Researcher: The target is a TIGR04540 family protein from Clostridia, or possibly one domain of it: MRKVYKNPKELATCLKDLVDLYLDDLMTYEKLEEKVSKIVEANKNSIYKNEVINTKLANVLGDLRIDVINKIVKEKN

The starting binder is this nanobody: QLQLVESGGGLVQAGGSMRLSCAASRNIRLLTMGWHRQAPGKQRELVAKIDRGGTDYADSVKGRFTISRDNTKNTVYLQMNSLKVEDTAVYYCAAWMYVLDELYWGQGTQVTVSS

Backbone model:
Amino acid sequence: MRKVYKNPKELATCLKDLVDLYLDDLMTYEKLEEKVSKIVEANKNSIYKNEVINTKLANVLGDLRIDVINKIVKEKN
Amino acid sequence: QLQLVESGGGLVQAGGSMRLSCAASRNIRLLTMGWHRQAPGKQRELVAKIDRGGTDYADSVKGRFTISRDNTKNTVYLQMNSLKVEDTAVYYCAAWMYVLDELYWGQGTQVTVSS
């Protein structure tokens, strides 16, 4: 798994797949938190615009996955 | 926890066919699924794998074996045709979660090819 994603579609797919593994009970919340935090830290400006997940990523992720990601980011800072 | 259960193994004559199944306890759509085999006294070797990008096969089974999956049943199949005595082994279902670097194995099913 890469840290930095230049392609927004690949970044969105990576985050979607991570959240989906968690939602499918294939990953613990602690593991999800670790993986999501690292990706967000390395790609923050590509993911967030004015502290909201940008529209390109949001369209792929959907509301439920966005809520999970935002919870993790809020807990970290 | 992901659990994998193989079935369909047994005794078959050389030149015959057999279909193995691997039932997963969780959704497999995001996983790389595969079959490995281990003959007595030999190392376990990859036979076939399938992911969202396609399939891949060991050279020794190309054209004879076909891996497929049914995501609605969380099941992976190995269709084995033109079986040879050399195909005799315990066949293991495997699942890879590459984002987690985790590998899961089934208990295995014996395939015995007699001449």

Where do they meet?

Modeller: The structures are computed, not measured, so every effect on binding is a prediction too. Numbering runs sequentially along each chain, with no antibody scheme. The target offers a hydrophobic patch of helical L18 and L21 and loop residues M1, L26 and M27, bordered by acidic D17, D20, D24 and D25 and basic K31 and K35. The binder's CDR1 and CDR2 loops meet the acidic side, while CDR3 covers much of the patch and reaches the lysines.

Researcher: The first trial changes the binder from R to H at position 29, R to N at position 52 and L to W at position 100.

Modeller: R29 forms a salt bridge with target D20, near the like-charged K16; R52 pairs with target D17; L100 rests on target M27 and K31. The variant is a poorer predicted binder, so the starting design remains the current lead. No reliable pose emerges. Lost charge pairing or added bulk could be responsible.

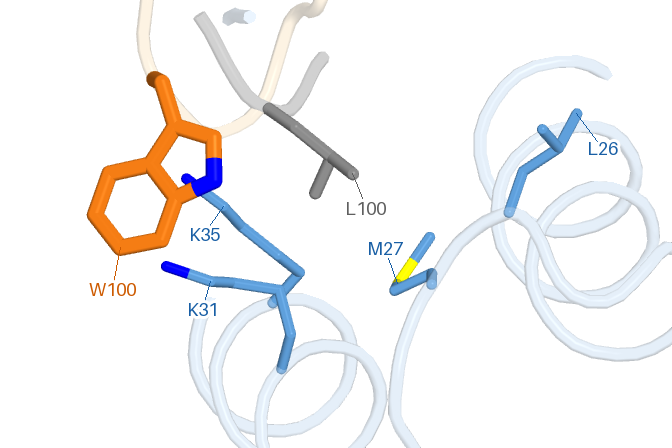
L to W at position 100, overlaid on the earlier pose, with the old side chain gray, the new one orange, and target L26, M27, K31 and K35 blue. Dashes in these pictures mark polar contacts in a single prediction; the discussion ignores those that don't recur across predictions.

Researcher: What about M to L at position 97, where methionine touches target L26?

Modeller: That is a large predicted gain and becomes the current lead. L97 touches both target L21 and L26, although binder L2 and V99 lose contact with target L26 and M1, respectively. Branched, less flexible leucine probably fits the patch more snugly.

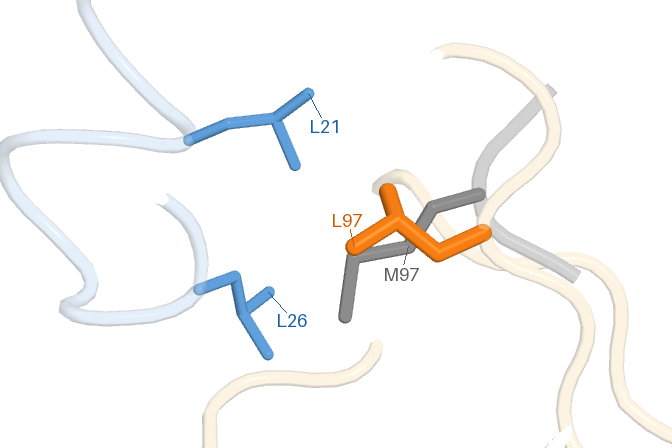
M to L at position 97, with target L21 and L26.

Researcher: And R to L at position 26, L to F at position 30 and R to Y at position 52?

Modeller: R26 lies against target D25 and L26, L30 against target D17, D20 and L21, and R52 pairs with that same D17. The predicted loss is large. Without a dependable pose, the contacts cannot explain it.

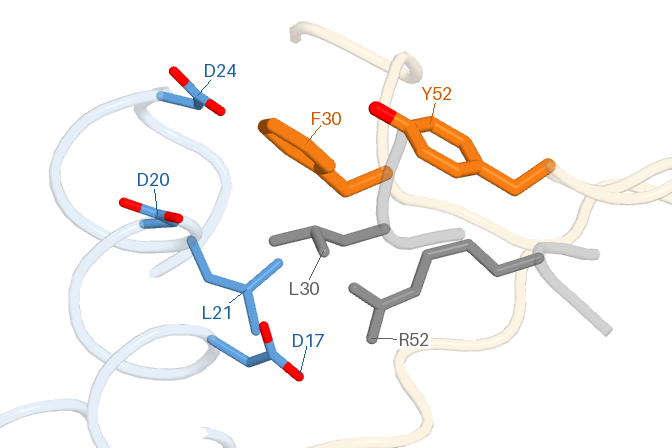
L to F at position 30 and R to Y at position 52, with target D17, D20, L21 and D24.

Researcher: Take R to Y at position 26 alone, replacing the arginine beside target D25 and L26.

Modeller: It is a far poorer predicted binder, with no trustworthy placement. A rigid aromatic ring may fit badly against this target loop.

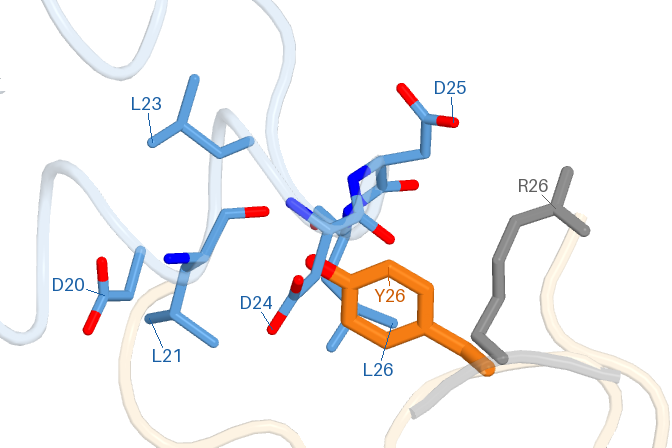
R to Y at position 26, overlaid on the earlier pose, near target D24, D25 and L26.

Researcher: How about R to K at position 52, L to F at position 97 and V to D at position 99?

Modeller: R52 pairs with target D17, and L97 covers target L21 and L26. V99 touches target L21 and K35, with a backbone hydrogen bond to the latter. Together the substitutions give a large predicted loss and an uncertain pose. Burying aspartate's charge or crowding the patch could contribute.

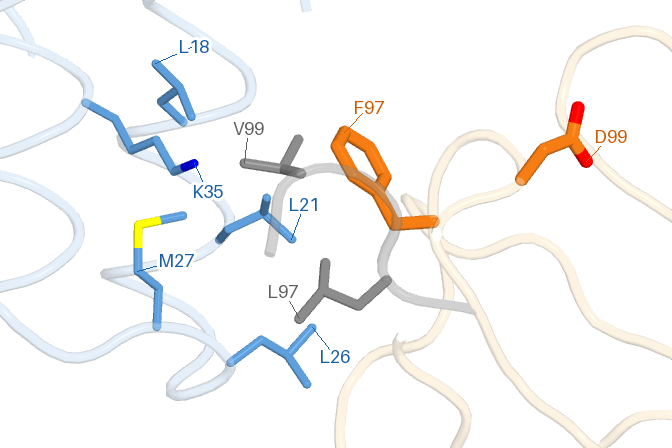
V to D at position 99 and L to F at position 97, overlaid on the earlier pose, near target L18, L21, L26 and K35.

Researcher: Next are L to I at position 97, V to L at position 99 and L to Q at position 103.

Modeller: L97 meets target L21 and L26, V99 meets target L21 and K35, and L103 has no steady partner. This is a better predicted binder, and all three substitutions enter the current lead. I97 keeps its predecessor's partners, while L99 trades target K35 for M1, D17 and L18. Binder R26 and R29 gain salt bridges to target D25 and D24, binder Y98 reaches target M1, and binder L30 leaves target D17. Broader coverage of the patch may help, but no single substitution can take the credit.

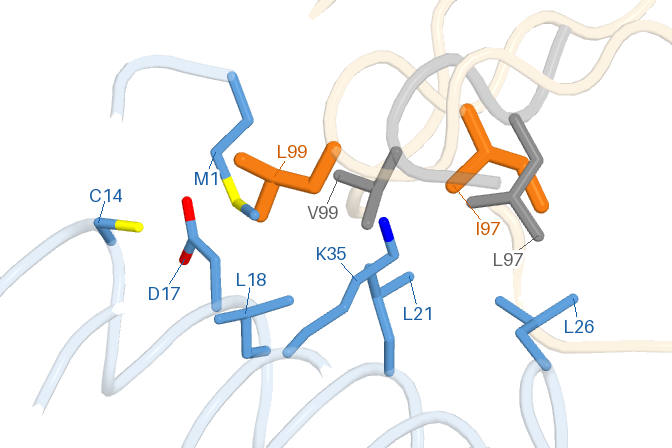
V to L at position 99 and L to I at position 97, near target M1, L18, L21 and L26.

Researcher: What does E to D at position 102 do? The glutamate only grazes target K31.

Modeller: Predicted binding is about the same, and the current lead stays. D102 makes no lasting contact, which suggests a peripheral position.

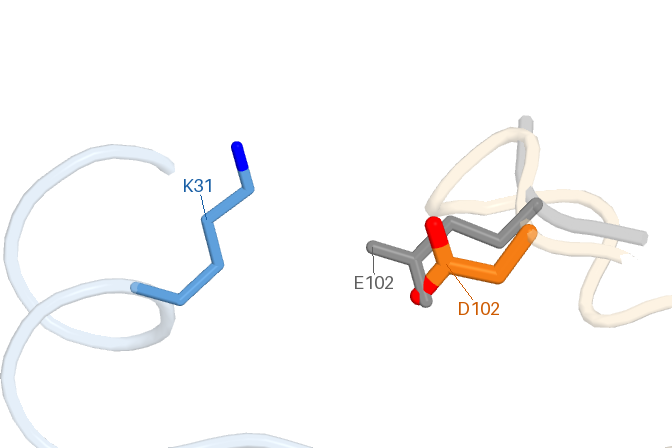
E to D at position 102, with target K31.

Researcher: Consider R to W at position 26. The arginine now touches target L26 and forms a salt bridge with D25.

Modeller: A large predicted loss follows. W26 keeps target L26 but loses D25, and binder I97 comes off L26. The bulky ring may disturb neighbouring packing.

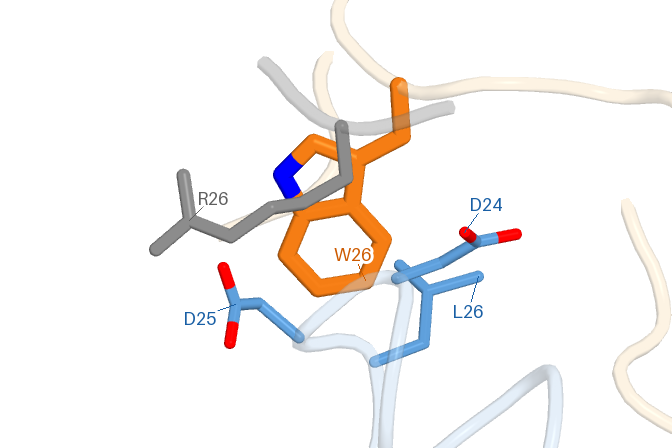
R to W at position 26, with target D24, D25 and L26.

Researcher: And L to K at position 30, L to W at position 31 and I to V at position 97?

Modeller: L30 sits on target D20 and L21, while I97 presses on target L21 and L26, which binder L31 only brushes. The variant is a much poorer predicted binder and cannot be placed reliably. All three positions surround target L21, so disrupted packing there is plausible.

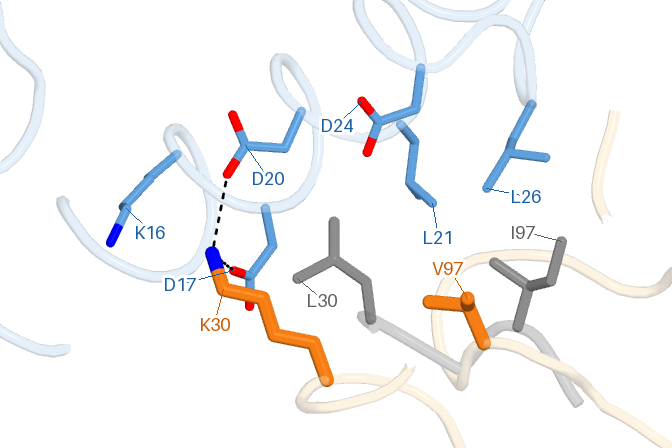
L to K at position 30 and I to V at position 97, near target D20, L21 and L26.

Researcher: What of L to Y at position 30, against target D20 and L21?

Modeller: The predicted loss is large. Y30 keeps those partners, adds target D17 and hydrogen-bonds to D24. However, binder R26 loses its salt bridge, N27 leaves target D24, and R29 switches from target D24 to D17, close to the like-charged K16. Accommodating the ring seems to rearrange CDR1.

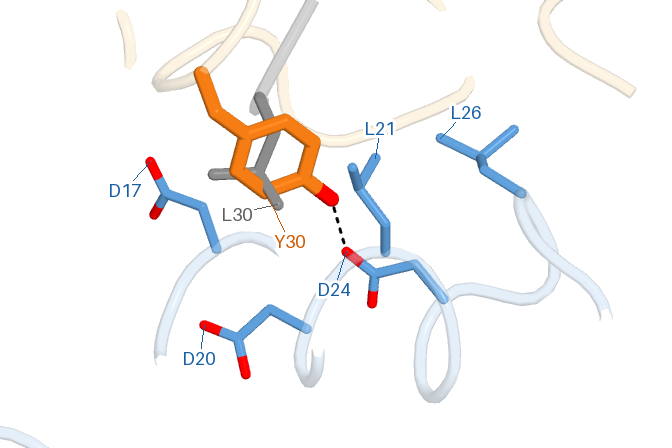
L to Y at position 30, near target D17, D20, L21 and D24.

Researcher: And L to F at position 30, from the same leucine contacts?

Modeller: It too is a far poorer predicted binder. F30 still touches target D20 and L21, and binder L99 gains a backbone hydrogen bond to target K35, but binder N27 again leaves target D24. That points to ring size or shape more than tyrosine's hydroxyl.

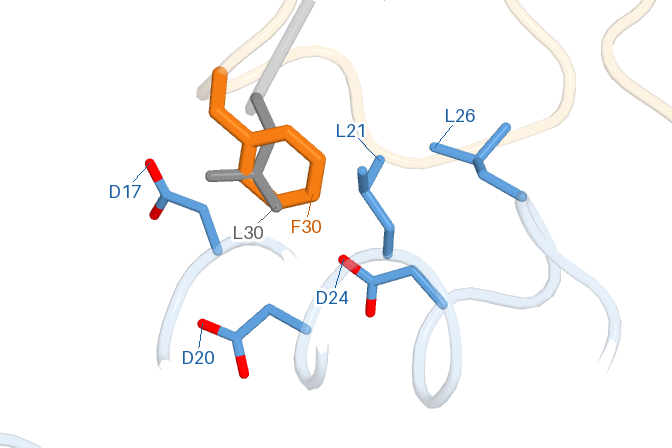
L to F at position 30, near target D20, L21 and D24.

Researcher: Another trial combines L to F at position 31, Y to P at position 98 and L to I at position 100.

Modeller: L31 skims target L21 and L26, Y98 touches target M1, and L100 meets target M27 and K35. The result is a large predicted loss with no convincing pose. Proline might distort CDR3, but its effect is not isolated.

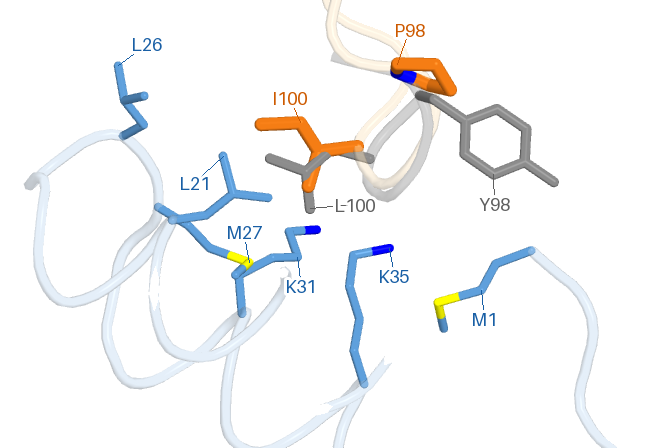
L to I at position 100 and Y to P at position 98, near target M1, M27, K31 and K35.

Researcher: How does N to L at position 27 fare? The asparagine lies against target D24.

Modeller: It is a much poorer predicted binder. L27 still touches target D24, so the contacts do not explain why. A polar amide may be a better neighbour for a carboxylate.

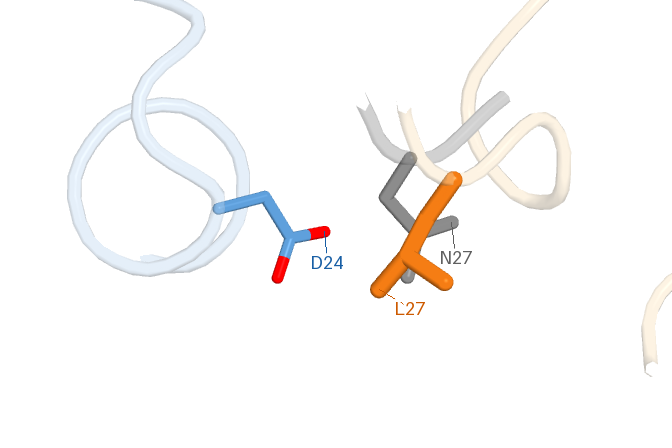
N to L at position 27, with target D24.

Researcher: What about R to N at position 26, replacing the arginine on target D25 and L26?

Modeller: Predicted binding is essentially unchanged, and the current lead keeps R26. N26 retains target L26 and hydrogen-bonds to the backbone of D24, while binder R29 loses its bridge to D24 and binder L100 leaves target K35. Positive charge looks dispensable at position 26 if a compact polar group finds another partner.

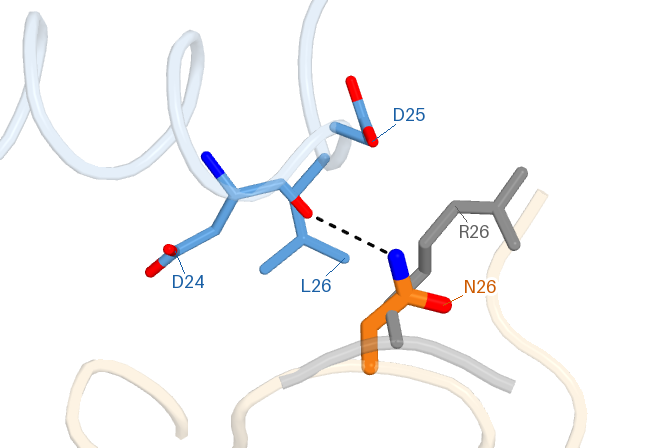
R to N at position 26, with target D24, D25 and L26.

Researcher: And R to Y at position 52 by itself, where arginine pairs with target D17?

Modeller: That is a predicted loss. Y52 finds no steady contact, so the missing salt bridge is the likely cost.

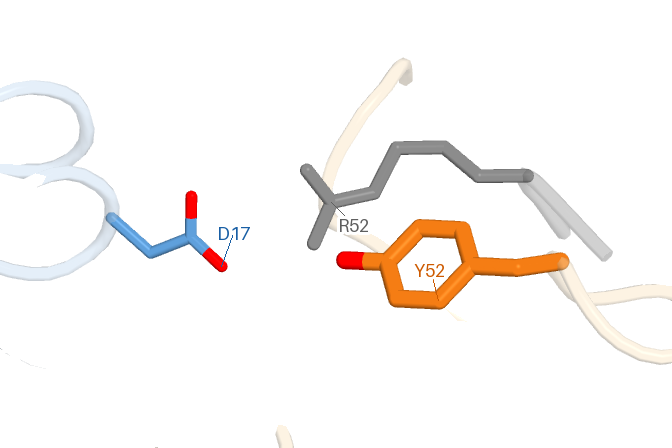
R to Y at position 52, with target D17.

Researcher: Take L to Q at position 99. The leucine touches target M1, D17, L18 and L21.

Modeller: This brings a predicted gain and becomes the current lead. Q99 keeps target M1, L18 and L21, drops D17 and restores the backbone hydrogen bond to K35, although binder R26 loses its salt bridge. Glutamine's flexible stem may preserve packing while letting that hydrogen bond form.

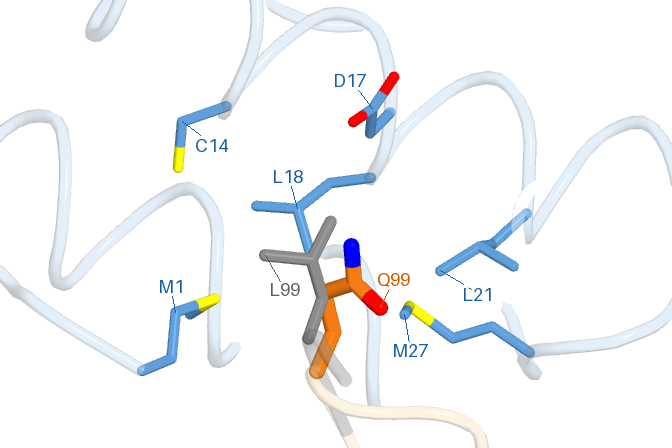
L to Q at position 99, near target M1, D17, L18 and L21.

Researcher: What about L to I at position 100, now resting on target M27 and K31?

Modeller: Predicted binding holds about level, and L100 stays. I100 touches the same residues, suggesting that either branching pattern fits.

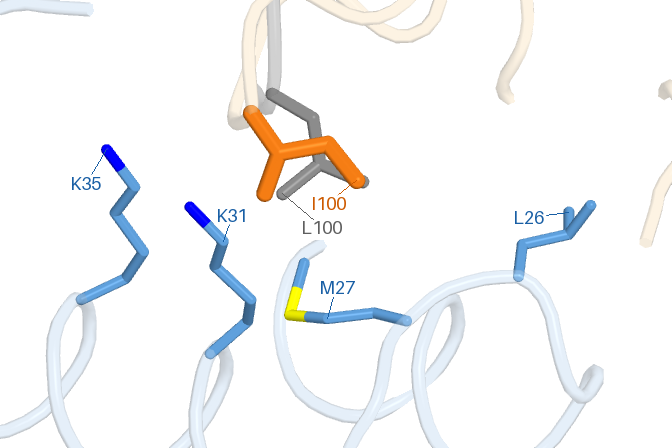
L to I at position 100, with target L26, M27, K31 and K35.

Researcher: Which design is best overall?

Modeller: The one carrying M to I at position 97, V to Q at position 99 and L to Q at position 103. It is a far better predicted binder than the start, with a confidently modelled interface: QLQLVESGGGLVQAGGSMRLSCAASRNIRLLTMGWHRQAPGKQRELVAKIDRGGTDYADSVKGRFTISRDNTKNTVYLQMNSLKVEDTAVYYCAAWIYQLDEQYWGQGTQVTVSS

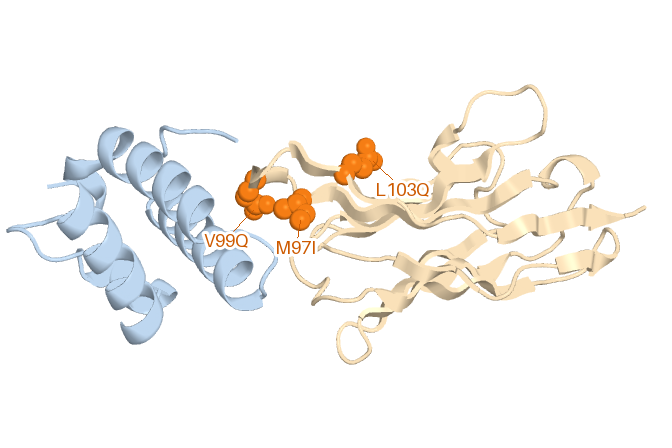
The final complex, with the target pale blue, the binder pale orange and side chains that differ from the start as orange spheres.

Researcher: So what does this target want from a binder?

Modeller: The predictions favor medium-sized aliphatic side chains on the patch: leucine at binder position 30 against target L21, leucine or isoleucine at 97 against target L21 and L26, and either at 100 against target M27 and K31. At 99 they prefer glutamine, with packing and a backbone hydrogen bond to target K35. Along the acidic rim they favor arginine at 52 for target D17, asparagine at 27 for target D24, and arginine or asparagine at 26. Binder R29, L31 and Y98 also contact the target, though no trial isolates them.

They disfavor aromatic rings at 26 and 30, leucine at 27 and tyrosine at 52. Proline at 98 and aspartate at 99 are suspect, but appear only alongside other substitutions.